# Designing a minibinder against an ABC-three component systems C-terminal domain-containing protein

The target is the ABC-three component systems C-terminal domain-containing protein from unclassified *Mesorhizobium*.

Target sequence: MSQVAVLIEKLNAQIQSGEQVDSFIDALQMFVDHREDEEIVGLEDKLAYVGRSDEIKSALKKKELFQKKLMALEPFSSAQKIFAIFLSRIHEVFEAHIMHNGQALDRTSVECVVEEKIINPTIAEIDASVGSDHLLITHTLIKGMIFWLADRCWVRWH

Starting minibinder sequence: SSDEEKRRNVERLIRELRRLLRRAPPSEKGYIRYLIRILERKLRTGDYEGYGFEEEGFKFLLSLIDRYEKGEISPSIFLFKMLINIL

Folding the sequences together gives this model.
């Protein structure tokens, strides 16, 4: 059983019992804190810089959807841990495969990395159904996390 | 999809979750009640923002219920997927 599957079972138990926490755990708080060391700041400017202005409205909506889910589930420590694992994975993949010293990969190459190294593994980890599952809503959630991290200067496409 | 159509979709999801609640083991009842409370709040506020209330999302949630009933997904994954799609 994966670490995420264990946390999902704990989340179900926490919701049933009413056990709650008042604050972010350290691992999640790290991402909540905005980094200060990037030249291009903010989701809209980052997308425009790499020629993705057509995505700005959709990206803002997806970021807000994730923010709402984070706020709704924040009282449950297991949900915070699940999100921290996903956010950490996204950050590590961007650092290893996407972020360059001032040069952006082309859009298709970036999306291939995102699909294969972030979205597909995350879906596989939380998709324990036999055979098939519709992945569209999970895809939207993961994209929202990417855009949320970009807005807080944890990831960039350049 | 109109707000009236979304309201009917939410009402359908509540009916399906109440049906599941009657048969669910004790370890799952509290979680299913929590999902129902989220949906009931959305009916009261008229807040149908989110994927799960568009036609494609609604069909996906119904398919999750069907797969759960057929034993094709674990209860914990089913409940988590329902949760992230209705918030």
């Amino acid at each position: 059983m994966s670490q995420v599957a264990v946390l999902i079972e704990k989340l179900n138990a926490q919701i049933q019992s009413g056990e709650q926490v008042d604050s972010f755990i350290d691992a999640l708080q790290m991402f909540v804190d905005h980094r200060e060391d990037e030249e291009i700041v903010g989701l809209e400017d980052k997308l425009a810089y790499v020629g993705r202005s057509d995505e700005i409205k959709s990206a803002l909506k997806k970021k807000e959807l994730f923010q709402k889910k984070l706020m709704a589930l924040e009282p449950f420590s297991s949900a915070q841990k699940i999100f921290a694992i996903f956010l950490s994975r996204i950050h590590e993949v961007f650092e290893a495969h996407i972020m360059h010293n001032g040069q952006a990969l082309d859009r298709t190459s970036v999306e291939c990395v995102v699909e294969e190294k972030i979205i597909n593994p995350t879906i596989a980890e939380i998709d324990a159904s036999v055979g098939s599952d519709h992945l569209l809503i999970t895809h939207t959630l993961i994209k929202g996390m990417i855009f949320w991290l970009a807005d807080r200067c944890w990831v960039r496409w350049h | 999809s109109s707000d009236e159509e979304k309201r009917r979709n939410v009402e359908r999801l509540i009916r399906e979750l109440r049906r599941l609640l009657r048969r669910a083991p004790p370890s799952e009842k509290g979680y299913i009640r929590y999902l129902i409370r989220i949906l009931e709040r959305k009916l009261r506020t008229g807040d149908y923002e989110g994927y799960g209330f568009e036609e494609e999302g609604f069909k996906f949630l119904l398919s999750l219920i069907d797969r759960y009933e057929k034993g094709e997904i674990s209860p914990s994954i089913f409940l988590f997927k329902m949760l992230i799609n209705i918030l």

The structures and the direction of every change in binding described here were computed, and no measurement has confirmed them.

## 1. I84M

The starting design served as the first current lead, and the substitution was I84M, in the binder's helix 4. This variant was predicted to strengthen binding, so M84 was carried forward. In the starting model, I84 met the target through its backbone, which hydrogen-bonded to the target's K69. M84 instead packed its side chain on the target's K69, F83 and L141. Two other contacts disappeared: the salt bridge from the binder's R67 to the target's D133, and the packing of F80 on L11. A likely reason for the gain is that methionine's longer nonpolar side chain covers more of the target's greasy surface.

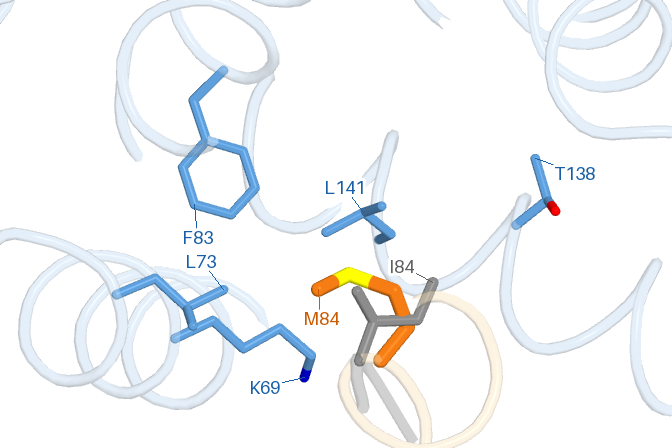
I84M in close-up, with the old side chain gray, the new one orange and the target's K69, L73, F83, T138 and L141 blue. The close-ups each come from a single predicted structure, whose polar contacts are dashed; only those that persist from model to model count as bonds in the text.

## 2. S76A and N85Y

Two helix 4 substitutions came next, S76A and N85Y. Together they were predicted to strengthen binding, and both joined the current lead. S76 had packed on the target's I8 and E9 and hydrogen-bonded to N12. A76 kept the packing and rested against N12 as well, without the hydrogen bond. At the other position, N85 had packed on the target's I137; Y85 still did, and added a hydrogen bond to H134. Tyrosine's larger aromatic side chain may have helped, but the pair was never split, so neither substitution can claim the gain.

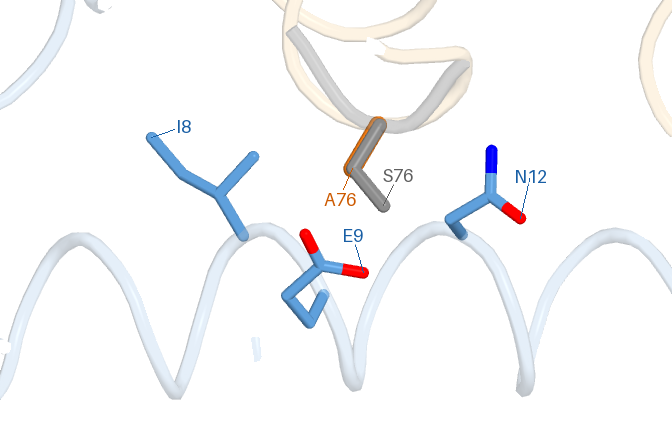
S76A in close-up, with the target's I8, E9 and N12.

## 3. E28D, E49R and F60Y

This variant carried E28D in helix 2, E49R in a loop and F60Y in helix 3. It was predicted to weaken binding greatly, and the current lead stood. E49 had formed a salt bridge with the target's K68. R49 lay close to that same lysine, a meeting of like charges, though it also paired with the target's E64. The binder's D47 picked up a salt bridge with K68. Position 28 stayed at the margin of the target's Q16, and Y60 packed on D133 where F60 had packed on H134. The reversed charge at position 49 is the likeliest culprit, but the other two substitutions cannot be cleared.

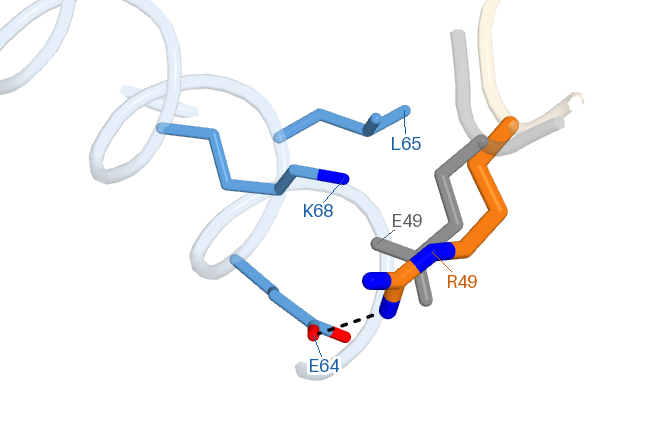
E49R in close-up, with the target's E64, L65 and K68.

## 4. S27L and L87E

Here S27L, in helix 2, was paired with L87E, in the loop at the binder's C-terminal end. The variant was predicted to weaken binding greatly and was not adopted. In the current lead, L87 packed on the target's K69, A72 and L73, while S27 made only slight contact with Q16. The model did not place the variant reliably, so its new contacts cannot be read. A charged glutamate probably suits the nonpolar A72 and L73 less well than leucine does, though S27L may also have contributed.

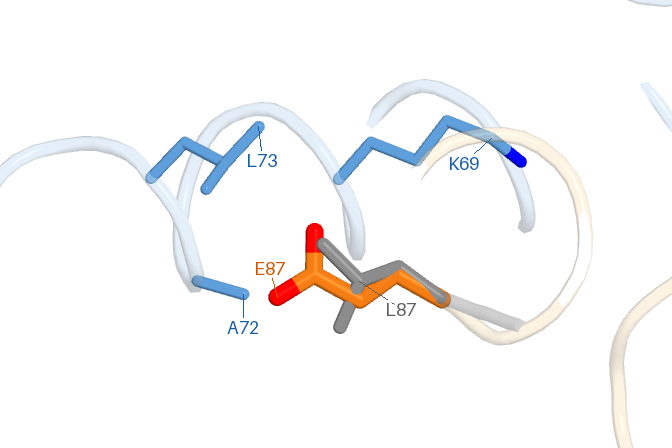
L87E laid onto the earlier design's pose, with the target's K69, A72 and L73.

## 5. L79T and F80H

Both substitutions, L79T and F80H, fell on neighboring residues of helix 4. Binding was predicted to weaken greatly, and the current lead was kept. L79 had packed on the target's N12 and I15, and F80 on I8, I82 and I126. No trustworthy placement emerged for T79 or H80. Both replacements are more polar than the residues they displaced, which probably fits this largely nonpolar patch poorly. The trial does not show which one mattered more.

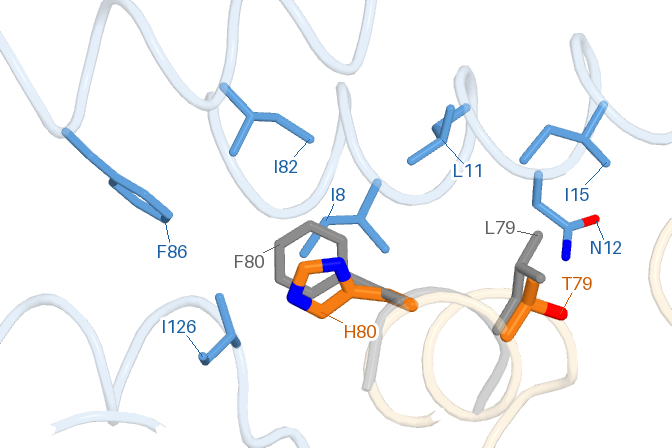
L79T and F80H laid onto the earlier design's pose, with the target's I8, L11, N12, I15, I82, F86 and I126.

## 6. E28K and L87K

This variant combined E28K in helix 2 with L87K at the C-terminal end. It was predicted to weaken binding greatly, leaving the current lead unchanged. E28 had only grazed the target's Q16, whereas L87 packed on K69, A72 and L73. The variant's own pose was too uncertain to interpret. A plausible reason is that K87 would bring a positive charge to a place where the target already presents K69. E28K changed at the same time, so its share is unknown.

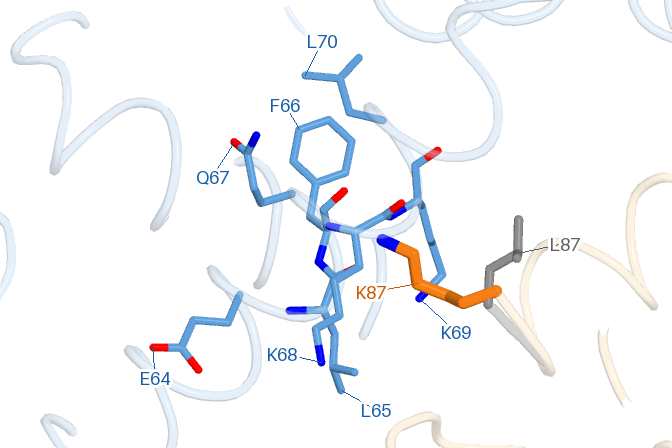
L87K laid onto the earlier design's pose, with the target's E64, L65, F66, Q67, K68, K69 and L70.

## 7. E49P, A76M and Y85P

Three substitutions were made at once: E49P in the loop, and A76M and Y85P in helix 4. The variant was predicted to weaken binding greatly and was set aside. Before the change, E49 held a salt bridge with the target's K68, A76 packed on I8, E9 and N12, and Y85 packed on I137 and hydrogen-bonded to H134. The variant's pose could not be trusted, so the fate of these contacts is unclear. Proline at 49 carries no charge to offer K68, which may be part of the explanation, but all three positions had contacts at stake.

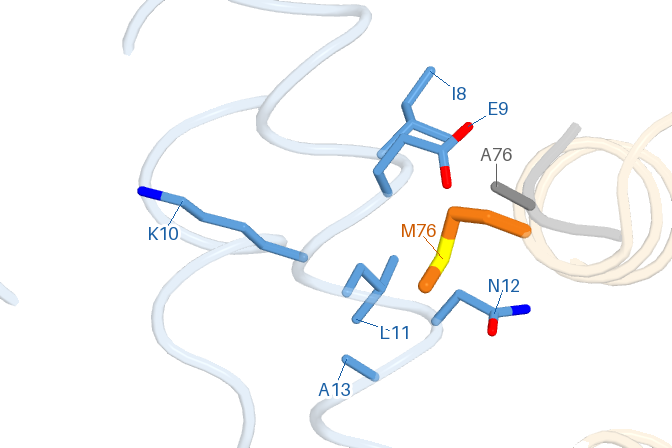
A76M laid onto the earlier design's pose, with the target's I8, E9, K10, L11, N12 and A13.

## 8. E49D and Y51P

Both substitutions, E49D and Y51P, sat in the same binder loop. The variant was predicted to strengthen binding, and D49 and P51 entered the current lead. D49 kept the salt bridge with the target's K68 and gained one with K61. P51 held on to I137 but gave up the packing of Y51 on T140. Elsewhere, the binder's D47 formed a salt bridge with K68, Y31 packed on Q16, and I77 moved from I8 to V130, while F80 lost I82 and I126. Retaining a negative charge beside two lysines probably helped, though the role of P51 was not separated.

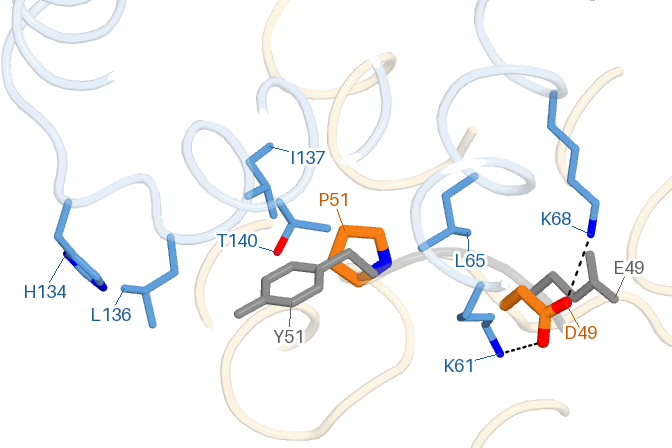
E49D and Y51P in close-up, with the target's K61, L65, K68, H134, L136, I137 and T140.

## 9. E28I and F60N

E28I, in helix 2, was tested together with F60N, in helix 3. Binding was predicted to weaken greatly, and neither substitution was kept. F60 had packed on the target's D133 and L135; E28 had touched Q16 only lightly. The model offered no dependable pose for the variant. Asparagine is smaller and more polar than phenylalanine, so it probably covers this part of the target less well. E28I remains a possible contributor.

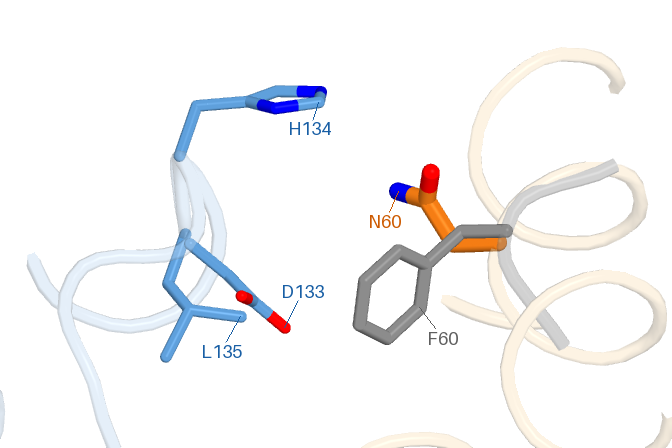
F60N laid onto the earlier design's pose, with the target's D133, H134 and L135.

## 10. D49N and P51A

The same loop was changed again, with D49N and P51A. This variant was predicted to weaken binding greatly, so D49 and P51 stayed. D49's salt bridges with the target's K61 and K68 vanished, leaving N49 with marginal contact to L65 and K68. A51 lost the packing on I137 and only brushed L136. Several contacts made by Y31, F60, I73, F80 and K81 also shifted. The likely reason is the loss of negative charge at 49, since asparagine is similar in size but neutral; P51A may have added to the harm.

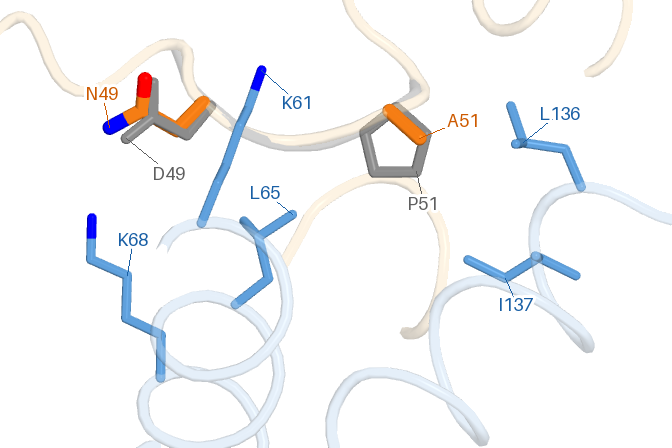
D49N and P51A in close-up, with the target's K61, L65, K68, L136 and I137.

## 11. Y31V, P75I and I77V

This variant joined Y31V in helix 2 to P75I and I77V in helix 4. It was predicted to strengthen binding, and all three substitutions were carried forward. Y31 had packed on the target's N12 and Q16, with a backbone hydrogen bond to Q16; V31 packed on I15 instead. P75 had made a backbone hydrogen bond to N12, and I75 also packed on I15. Position 77 kept its contact with V130. Around Q16, hydrogen bonds from the binder's S27 and E28 replaced backbone ones from P26 and G30, and Y34 left I15. Two nonpolar side chains against I15 offer a reasonable explanation, but the three effects were not isolated.

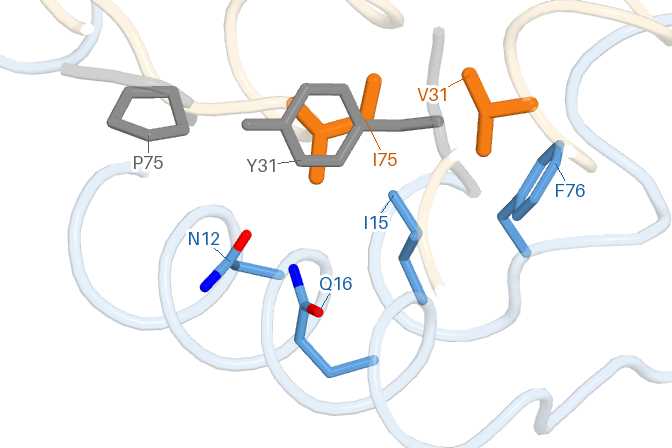
Y31V and P75I in close-up, with the target's N12, I15, Q16 and F76.

## 12. D47L

A single substitution, D47L, was made in the loop. It was predicted to weaken binding greatly, and D47 was retained. D47 had formed a salt bridge with the target's K68, while L47 found no lasting contact. The hydrogen bonds from S27 and E28 to Q16 gave way to backbone ones from S27 and G30, and Y34 packed on I15 again. With nothing else substituted, the result can be assigned to this position, probably because leucine has no charge to pair with the lysine.

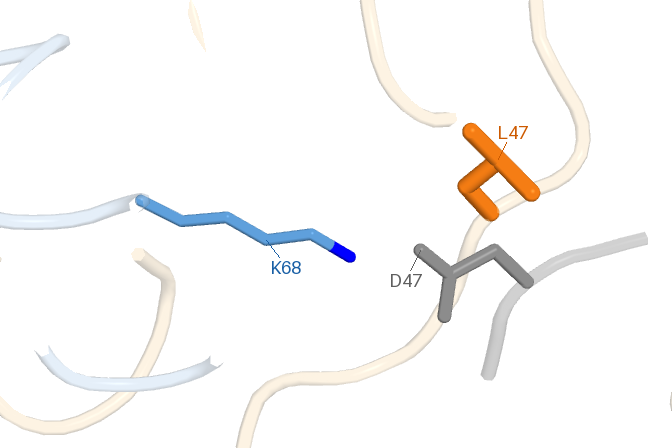
D47L in close-up, with the target's K68.

## 13. F60Y and R67E

Both substitutions, F60Y and R67E, were in helix 3. The variant was predicted to weaken binding, and the current lead was unchanged. Y60 packed on the target's D133 just as F60 had. R67, however, had held a salt bridge with D133, and E67 made no stable contact. Contacts with Q16 also rearranged. Placing a negative charge where the target presents an aspartate is the probable problem, although F60Y was not tested alone.

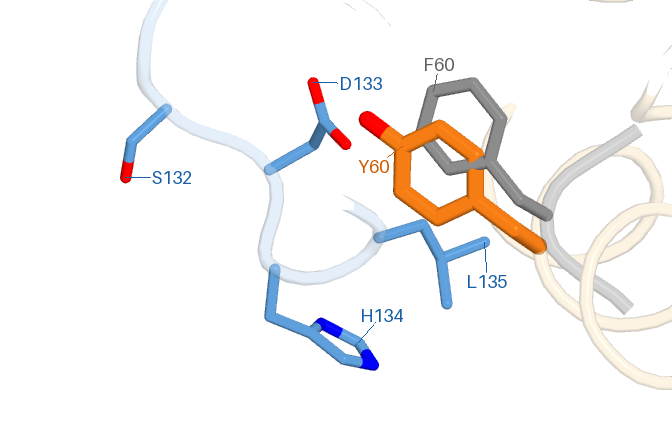
F60Y in close-up, with the target's S132, D133, H134 and L135.

## 14. F60L, V77I and F80L

Three nonpolar residues were exchanged for other nonpolar ones: F60L in helix 3, with V77I and F80L in helix 4. Predicted binding was about the same, and the variant did not replace the current lead. L60 packed on the target's H134 instead of D133. I77 kept V130 and added I8. L80 kept I8 and gained L11, but lost I82 and F83. Similar polarity throughout may explain the small net effect, though opposing effects could also have canceled.

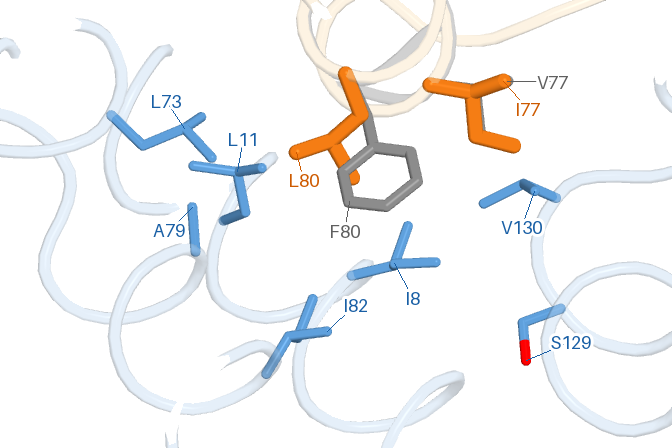
V77I and F80L in close-up, with the target's I8, L11, L73, A79, I82, S129 and V130.

## 15. D47E, A76T and Y85L

The last variant combined D47E in the loop with A76T and Y85L in helix 4. It was predicted to weaken binding and was not adopted. E47 barely reached the target's K68, where D47 had formed a salt bridge. T76 gained hydrogen bonds to E9 and N12, and L85 still packed on I137. The hydrogen bonds from S27 and E28 to Q16 were lost. The weakened charge pairing at K68 may outweigh what T76 gained, but the contacts do not settle how much each substitution contributed.

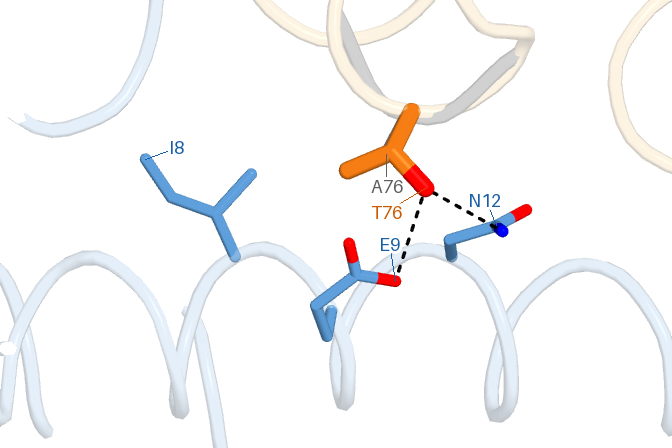
A76T in close-up, with the old binder laid onto the new pose and the target's I8, E9 and N12.

## The final design

The overall best was the variant from trial 11, predicted to bind far more strongly than the starting design. It carries Y31V, E49D, Y51P, P75I, S76A, I77V, I84M and N85Y.

Final minibinder sequence: SSDEEKRRNVERLIRELRRLLRRAPPSEKGVIRYLIRILERKLRTGDYDGPGFEEEGFKFLLSLIDRYEKGEISIAVFLFKMLMYIL

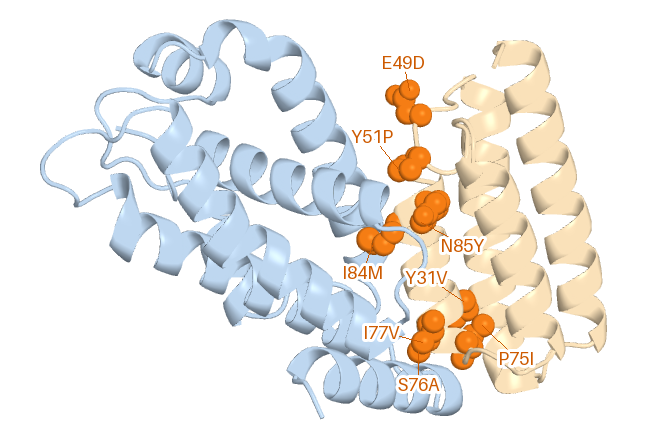
The whole final complex, with the target pale blue, the binder pale orange and the side chains that differ from the start shown as orange spheres.

## What this target wants from a binder

The predictions favor nonpolar side chains from helix 4 against the target's greasy surface. M84 has the clearest support, having been tested alone. Position 80 seems to want a nonpolar residue: leucine appeared in a neutral variant, histidine in a much weaker one. Position 87 favors leucine, since variants with either charge there fared badly. Position 76 appears to suit small, nonpolar alanine, while valine and isoleucine both look acceptable at 77. V31 and I75 arrived together and cover I15. Y85 is favored over leucine or proline, but only in combined tests.

The loop needs negative charge facing the target's lysines. D47 is well supported, because replacing it alone was costly. Aspartate also looks best at 49, where arginine, proline and asparagine all appeared in much weaker variants. P51 accompanied D49 and is less certain.

In helix 3, position 60 favors a nonpolar side chain over asparagine, and R67 suits the target's D133. Avoid positive charge near K61, K68 and K69, negative charge near D133, and polar replacements in the greasy patches. Position 28 remains unresolved, as its substitutions were always tested with others.